# Nanobody mutations at the surface of an RNase H domain

The target is an RNase H type-1 domain-containing protein from an unclassified Zixibacteria bacterium.

Target sequence: MECFFTSFIREKVSEDGKNALISFTIPDHGIVFRASFKGTVKEVEYAALLALLEFVELNPQLFKNKTLEIYSDSFTLVNQVNRRMYCSKDLEPFRNMALLMQKKIPYSLNLIPVTDNPAMQAIGIANA

Starting nanobody, numbered sequentially along the chain: QVQLQESGGGLVQAGGSLRLSCAASGRTDSISSMGWFRQAPGTEREFVAAILLLIGIAYYADSVKGRFTISIDKAKNTVYLQMNSLKPEDTAVYYCAARSFDSSTNLYEYWGQGTQVTVSS

Structure prediction before any mutation:
């Protein structure tokens, strides 16, 4: 089952707690989720992934016996979660949570171009 | 090893507001998610709202979206449910629940005793 997520900073880029949008989509169920999130630029990307995974845990009837193919347009996040890249101490709690949730939710995490990410289209509609 | 204590229930007229509180104690550092469920007589317990503690992202049942707000005070290990524009159909016992990081299931493991909310017309 394919799942997509992304994020977008509403204000100019800052590592201080800025308002952002997070988004995920699960096309097989027609699900589009959007939420505001306040955090650092790095935390915002992880917040979108964790929001998707919590949604899956809250809705077991929809995902029971499914393996998820999760897609991200963040090179750094994908490689940090897949243990191919260093993860800084400030991001370790987020990355480690995604890995702990993987014990209950079988998923793979894959990179895609931002132009191919349907979760970005949901956010881009608000800005286009 | 986690104890949950609800408070803030009561009787209110339709259109009114209440704020429920749920204080967590014990081994609270293992909690990943907290939420509110409710049960009216003769019905099954239903999901109301949940919050993922690490990022503060909230989830709502469709029946309460726009009227209820879940929030967290991490320093106090306390979750709140602000209930506005209350309807008689919101009458139920409201239960606080928590789920840990280390659980092998997606089930909520810890539950409070419940607090009664009654909405009169």
């Amino acid at each position: 089952m394919e799942c997509f997520f992304t994020s977008f900073i509403r204000e100019k880029v800052s590592e201080d707690g800025k308002n952002a949008l997070i988004s995920f989509t699960i096309p097989d169920h027609g699900i589009v989720f959007r939420a505001s999130f306040k955090g650092t630029v790095k935390e915002v990307e992880y917040a979108a992934l964790l929001a998707l995974l919590e949604f899956v845990e809250l809705n077991p009837q929809l995902f029971k016996n499914k393996t998820l193919e999760i897609y991200s347009d963040s090179f750094t996040l994908v490689n940090q979660v897949n243990r191919r890249m260093y993860c800084s101490k400030d991001l370790e709690p987020f990355r480690n949570m995604a890995l702990l949730m993987q014990k209950k939710i079988p998923y793979s995490l894959n990179l895609i171009p931002v132009t191919d990410n349907p979760a970005m289209q949901a956010i881009g509609i608000a800005n286009a | 090893q986690v104890q949950l204590q609800e408070s803030g229930g009561g009787l209110v007229q339709a259109g009114g507001s209440l704020r429920l509180s749920c204080a967590a104690s014990g081994r609270t550092d293992s909690i990943s998610s907290m939420g509110w469920f409710r049960q009216a007589p003769g019905t099954e317990r239903e999901f109301v709202a949940a919050i993922l503690l690490l990022i503060g992202i909230a989830y709502y049942a469709d029946s309460v979206k726009g009227r209820f707000t879940i929030s967290i005070d991490k320093a106090k290990n306390t979750v709140y449910l602000q209930m506005n524009s209350l309807k008689p159909e919101d009458t139920a016992v409201y239960y606080c629940a928590a789920r840990s990081f280390d659980s092998s299931t997606n089930l909520y493991e810890y539950w409070g005793q419940g607090t009664q909310v009654t909405v009169s017309s």

All structures and binding outcomes described here are computational predictions, and none has been measured.

## 1. S33T and L107G

Together, S33T in CDR1 and L107G in CDR3 are expected to reduce affinity greatly, so the starting nanobody is retained. Like the serine, Thr33 hydrogen-bonds to the target's Glu54, while Gly107 only grazes Glu57 from a position that had no stable contact. Elsewhere, the binder's Leu52, Ile55 and Asn106 lose contact with Glu54, Ala51 and Glu57, respectively. Either the added methyl group or a more flexible loop could be unsettling the fit.

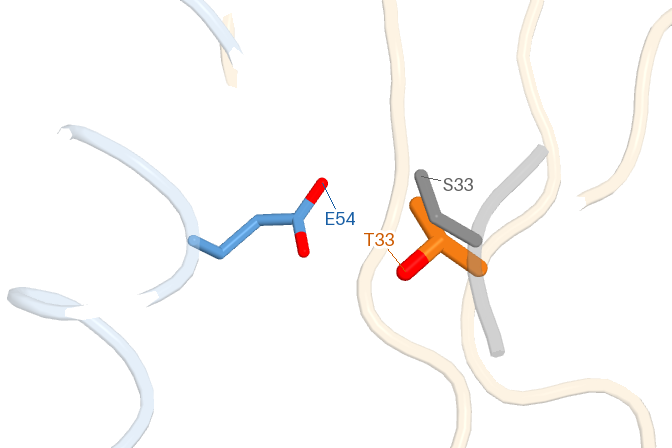
S33T beside the target's Glu54, with the old side chain in gray, the new one in orange and target residues in blue. These views use one predicted model apiece and draw its polar contacts as dashes; only those that persist from model to model count as bonds in the text.

## 2. R99K and F101T

The CDR3 mutations R99K and F101T give a better predicted binder, and both are carried forward. Arg99 forms salt bridges with the target's Glu54 and Glu57 but lies near the positive Lys104. Lysine keeps the bridges without that close approach, which may relieve repulsion. Thr101 only brushes Met97 and Leu100, against which phenylalanine rested, so a large ring appears dispensable here. The gain cannot be assigned to either mutation alone.

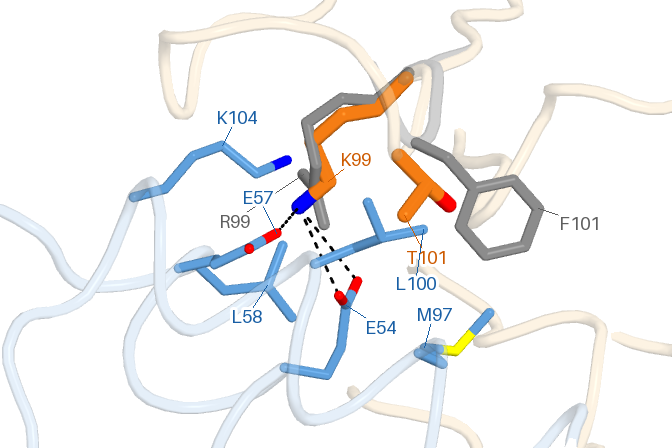
R99K and F101T with the target's Glu54, Glu57, Met97, Leu100 and Lys104.

## 3. Y59S and S100L

Combining Y59S in CDR2 with S100L in CDR3 yields a far poorer predicted binder, and neither is kept. No reliable complex emerges. In the best design so far, Tyr59 lies against the target's Phe33, Ala51, Glu54, Phe55 and Leu58 and hydrogen-bonds to the Ala51 backbone. Serine is too small to cover this surface, a plausible cause of the decline, although Leu100 might also disturb the backbone hydrogen bond from Ser100 to the target's Lys104.

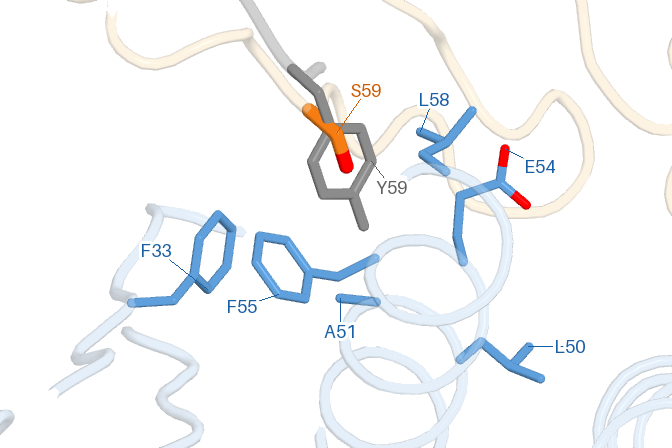
Y59S among the target's Phe33, Ala51, Glu54, Phe55 and Leu58.

## 4. A50Y and I55L

A large drop in affinity is predicted for A50Y with I55L, both in CDR2, and the pair is discarded. The binder's Ala50 ordinarily touches Leu58, while Ile55 nestles among the target's Phe37, Ala47, Leu50, Ala51 and Phe94. The new design cannot be placed with confidence, so its contacts are unknown. Tyrosine may be too large for the alanine's space, or leucine's different branching may fit the hydrophobic patch poorly.

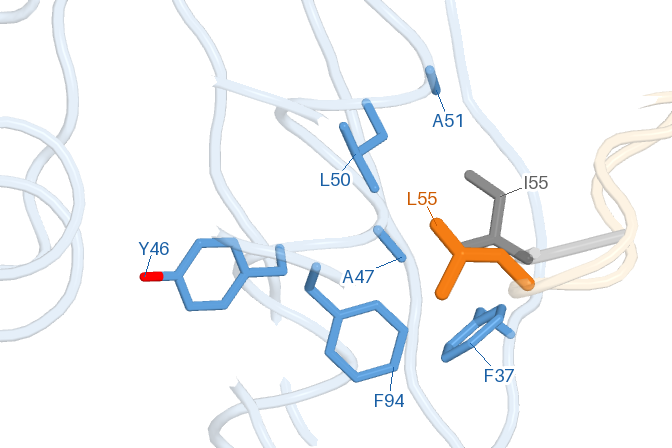
I55L with the target's Phe37, Ala47, Leu50, Ala51 and Phe94.

## 5. S33H

On its own, S33H is expected to reduce affinity sharply, and serine stays. The binder's Ser33 hydrogen-bonds to the target's Glu54, whereas the histidine design has no dependable binding geometry. Histidine can also donate a hydrogen bond, but its ring needs much more room. Together with the threonine in design 1, this suggests a tight site suited to a small polar group.

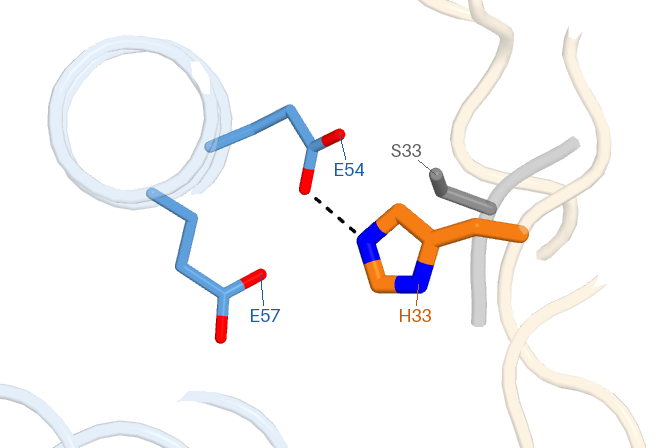
S33H near the target's Glu54 and Glu57.

## 6. I55L and S100V

Pairing I55L with S100V produces a much poorer predicted binder, which is set aside. With no credible complex, the fate of the binder's hydrophobic contacts at position 55 and its backbone bond to the target's Lys104 cannot be traced. Leu55 also appears in design 4, and a hydrophobic residue at 100 in design 3, so both are suspect, but neither is tested alone.

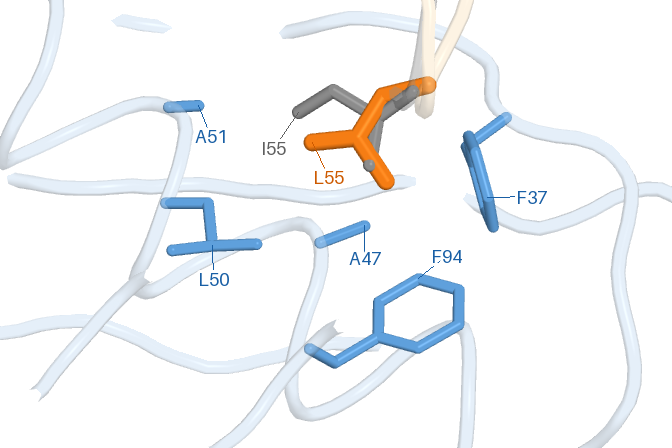
I55L against the target's Phe37, Ala47, Leu50, Ala51 and Phe94.

## 7. S32Y

The CDR1 mutation S32Y is expected to enhance affinity and joins the best design so far. Serine scarcely reaches the target's Met97. Tyrosine lies against Glu57, Met97, Met101 and Lys104 and hydrogen-bonds to Glu57 and Lys104. Its nonpolar ring and hydroxyl, which can both donate and accept, probably suit this mixture of methionines and charges. Elsewhere, the binder's Thr101 gains contact with Met97 as Leu54 loses it.

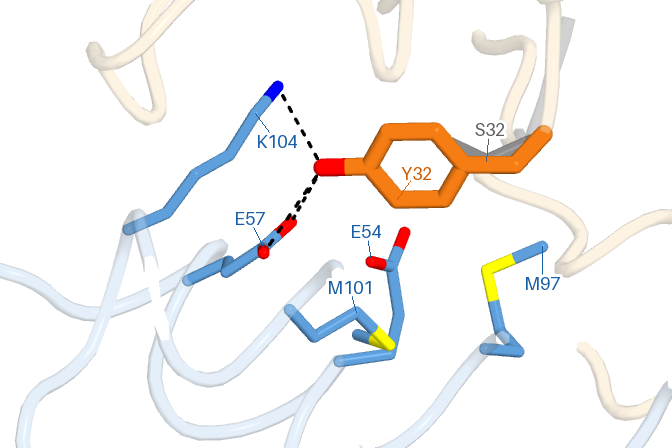
S32Y with the target's Glu54, Glu57, Met97, Met101 and Lys104.

## 8. Y32E and T101I

Predicted affinity is essentially unchanged by Y32E with T101I, so neither is adopted. Glu32 still touches the target's Met101 and forms a salt bridge with Lys104, but sits near the like charges of Glu54 and Glu57. Ile101 contacts Met97 and Leu100, as threonine does. The binder's Asn106 gains a hydrogen bond to the Glu57 backbone, while Thr105 loses its backbone bond to Lys104. These gains and losses may roughly cancel.

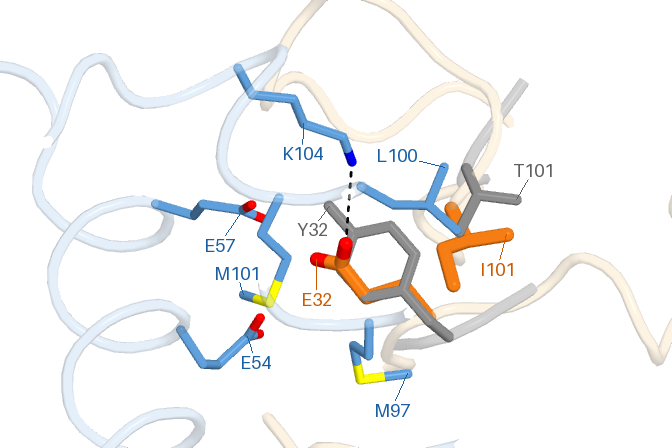
Y32E and T101I with the target's Glu54, Glu57, Met97, Leu100, Met101 and Lys104.

## 9. I57Y and N106K

With I57Y in CDR2 and N106K in CDR3, the nanobody is a far poorer predicted binder, and both mutations are dropped. Beforehand, Ile57 rests on the target's strand residues Ile22 and Phe33, and Asn106 touches Glu57. Afterwards, the binding arrangement is too uncertain to interpret. Tyrosine might crowd the strands, or lysine might be repelled by the target's Lys104.

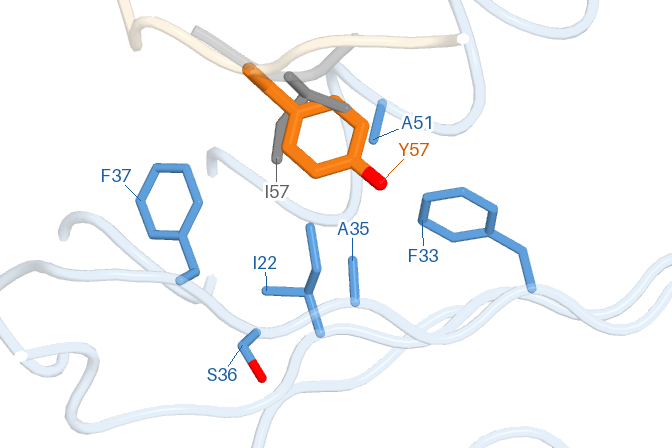
I57Y beside the target's Ile22, Phe33, Ala35 and Phe37.

## 10. L52F and I55V

The CDR2 pair L52F and I55V leaves expected affinity about the same and is not carried forward. Phe52 preserves leucine's contacts with the target's Leu50 and Glu54 and extends to Met97 and Met101. The shorter Val55 retains Phe37, Ala47 and Phe94 but no longer reaches Leu50 or Ala51. Extra hydrophobic bulk at one position may compensate for its removal at the other.

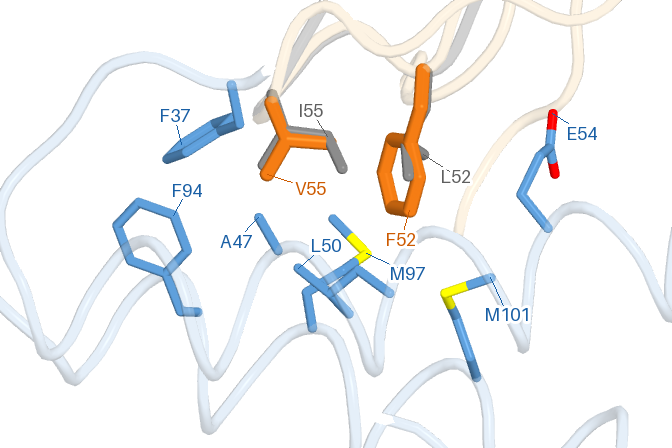
L52F and I55V with the target's Phe37, Ala47, Leu50, Glu54, Phe94, Met97 and Met101.

## 11. L107K

L107K makes no appreciable difference to predicted affinity, and leucine remains. Neither side chain at this CDR3 position holds a lasting contact with the target. The position probably faces solvent, where a charge is easily accommodated but adds little.

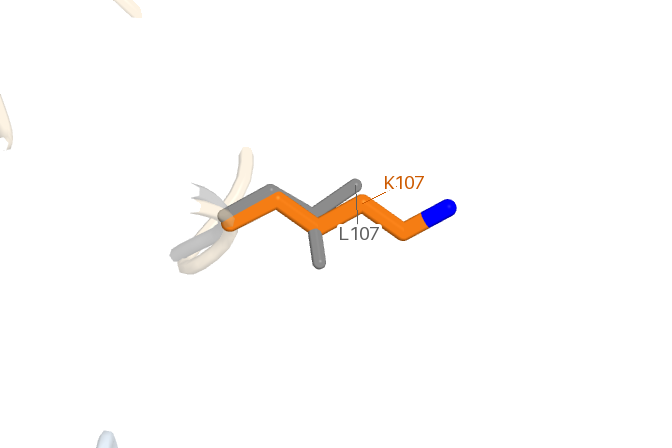
L107K, with no target residue near enough to be drawn.

## 12. Y32I and Y59L

Introducing Y32I and Y59L is expected to reduce affinity substantially, so both binder tyrosines stay. Ile32 touches only the target's Met97, giving up the hydrogen bonds to Glu57 and Lys104. Leu59 keeps much of the ring's packing but loses Ala51, including the bond to its backbone. The binder's Ser100 also releases Lys104. New contacts elsewhere, including a hydrogen bond from Tyr108 to the target's Glu54, apparently cannot compensate. Hydrophobicity alone seems insufficient at one or both positions.

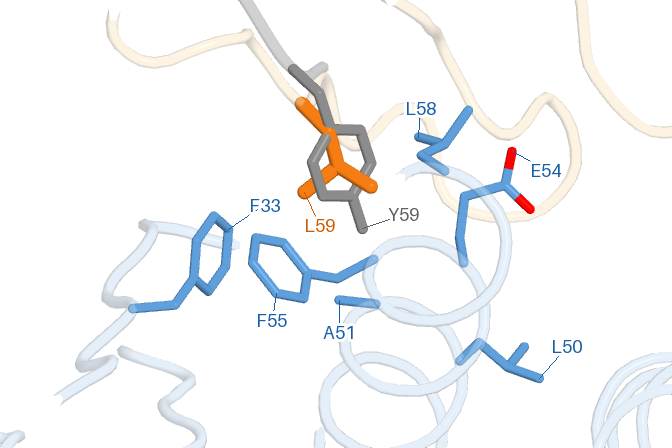
Y59L among the target's Phe33, Ala51, Glu54, Phe55 and Leu58.

## 13. Y108F

The Y108F design is a comparable predicted binder and does not displace the best design so far. Either ring at this CDR3 position lies against the target's Leu58, so the hydroxyl appears unnecessary. The binder's Thr101 loses contact with Met97 at no evident cost.

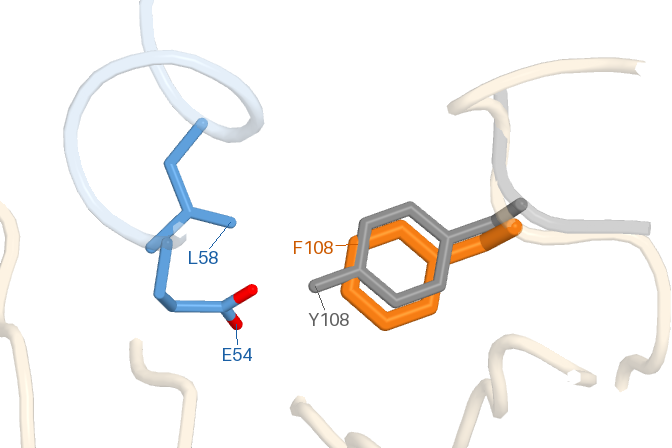
Y108F near the target's Glu54 and Leu58.

## 14. I55V and Y108R

Expected affinity falls with I55V and Y108R, and the design is not pursued. Val55 again stops short of the target's Leu50 and Ala51, and Arg108 makes no persistent contact where tyrosine touched Leu58. The binder's Leu107 now meets Leu100 and Lys104, but Tyr32 and Ser100 lose their hydrogen bonds to Lys104. Since valine is tolerated in design 10, the cause may be the arginine or the absence of a compensating Phe52.

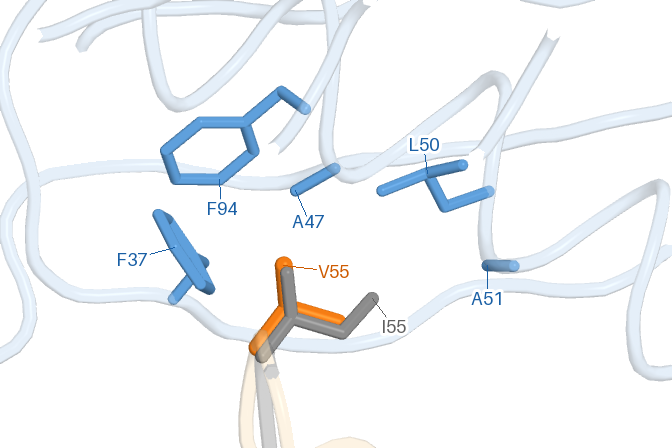
I55V with the target's Phe37, Ala47, Leu50, Ala51 and Phe94.

## 15. L52E

The single mutation L52E gives a much poorer predicted binder and is discarded. Glu52 still touches the target's Glu54 but loses Leu50, and the binder's Tyr59 no longer packs against Ala51. Partly burying a carboxylate beside another acid is probably costly. The tolerance of phenylalanine in design 10 likewise points to a hydrophobic preference here.

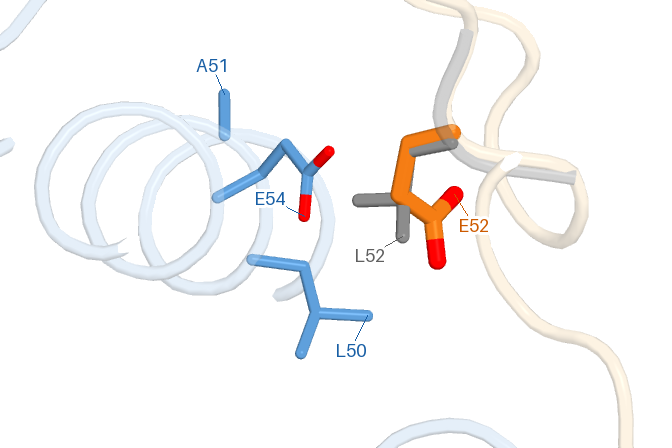
L52E beside the target's Leu50, Ala51 and Glu54.

## 16. T105S

Little change in affinity is expected from T105S in CDR3, so threonine is retained. Both residues hydrogen-bond to the target's Lys104 through the binder's backbone, which probably explains why the side-chain methyl group hardly matters.

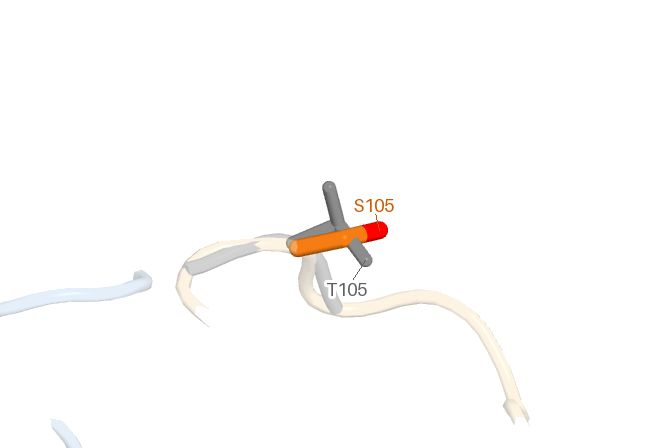
T105S, with no target residue within drawing distance.

## 17. I57N

I57N is predicted to reduce affinity severely and is not kept. The binder's Ile57 covers the target's Ile22 and Phe33, whereas the asparagine design finds no convincing placement. Asparagine is similar in size, but its amide needs hydrogen-bonding partners that these side chains cannot offer. With design 9, this suggests that the site favors an aliphatic residue.

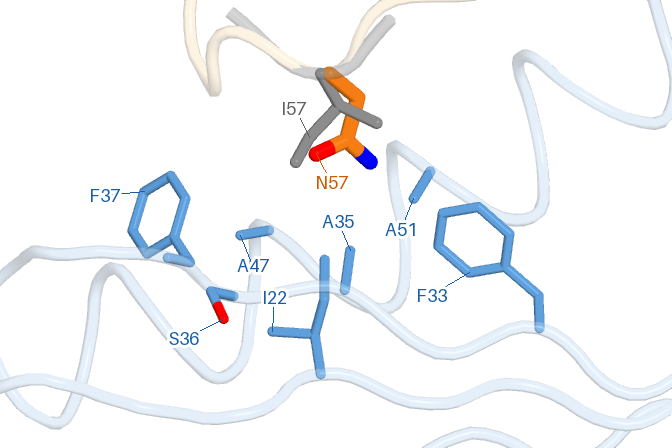
I57N with the target's Ile22, Phe33, Ala35 and Phe37.

## 18. N106V

N106V makes a better predicted binder and is carried forward. Valine maintains asparagine's contact with the target's Glu57 and adds Pro60 and Ile105. Its compact, nonpolar side chain probably suits these neighbors better than an amide does. The gain comes even though the binder's Ile55 loses contact with the target's Ala51.

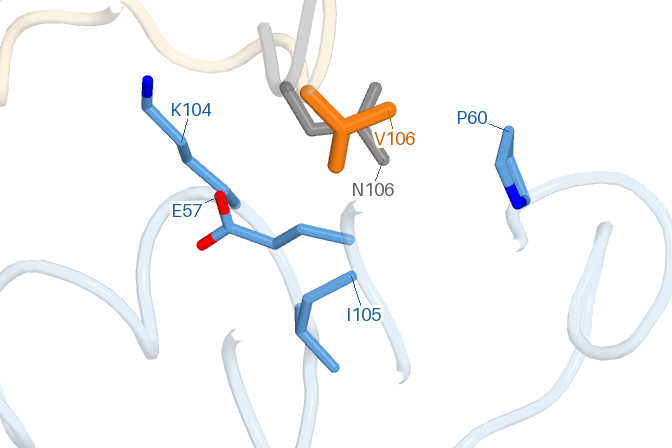
N106V with the target's Glu57, Pro60, Lys104 and Ile105.

## The final design and what the target favors

The best design overall carries S32Y, R99K, F101T and N106V. It has a confidently modelled interface and is a far better predicted binder than the starting nanobody.

Final sequence: QVQLQESGGGLVQAGGSLRLSCAASGRTDSIYSMGWFRQAPGTEREFVAAILLLIGIAYYADSVKGRFTISIDKAKNTVYLQMNSLKPEDTAVYYCAAKSTDSSTVLYEYWGQGTQVTVSS

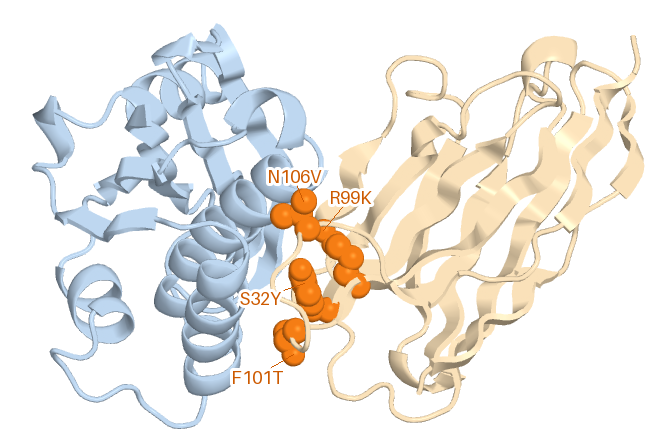
The final complex, with the target in pale blue, the binder in pale orange and the side chains that differ from the start as orange spheres.

The predictions favor a largely hydrophobic CDR2. Leucine, or perhaps phenylalanine, at 52 covers the target's Leu50, Ile55 fills the patch around Phe37 and Phe94, and Ile57 meets Ile22 and Phe33. Tyr59 combines broad packing with a hydrogen bond to the target's Ala51 backbone. Nearby, the binder's Phe47, Ala50 and an aromatic ring at 108 surround Leu58.

The target's charged Glu54, Glu57 and Lys104 favor well-placed polar partners: a small serine at 33, lysine at 99, tyrosine at 32, and the backbone of binder residues 100 and 105. Valine at 106 extends the interface to the target's Pro60 and Ile105, while binder positions 101 and 107 appear more permissive.

The predictions most clearly disfavor an acid at 52, a polar amide at 57 and a bulky ring at 33. On the less certain evidence of paired mutations, they also argue against replacing Tyr59, enlarging Ala50, Ile57 or Ser100, and placing leucine at 55, lysine at 106, glycine at 107 or arginine at 108.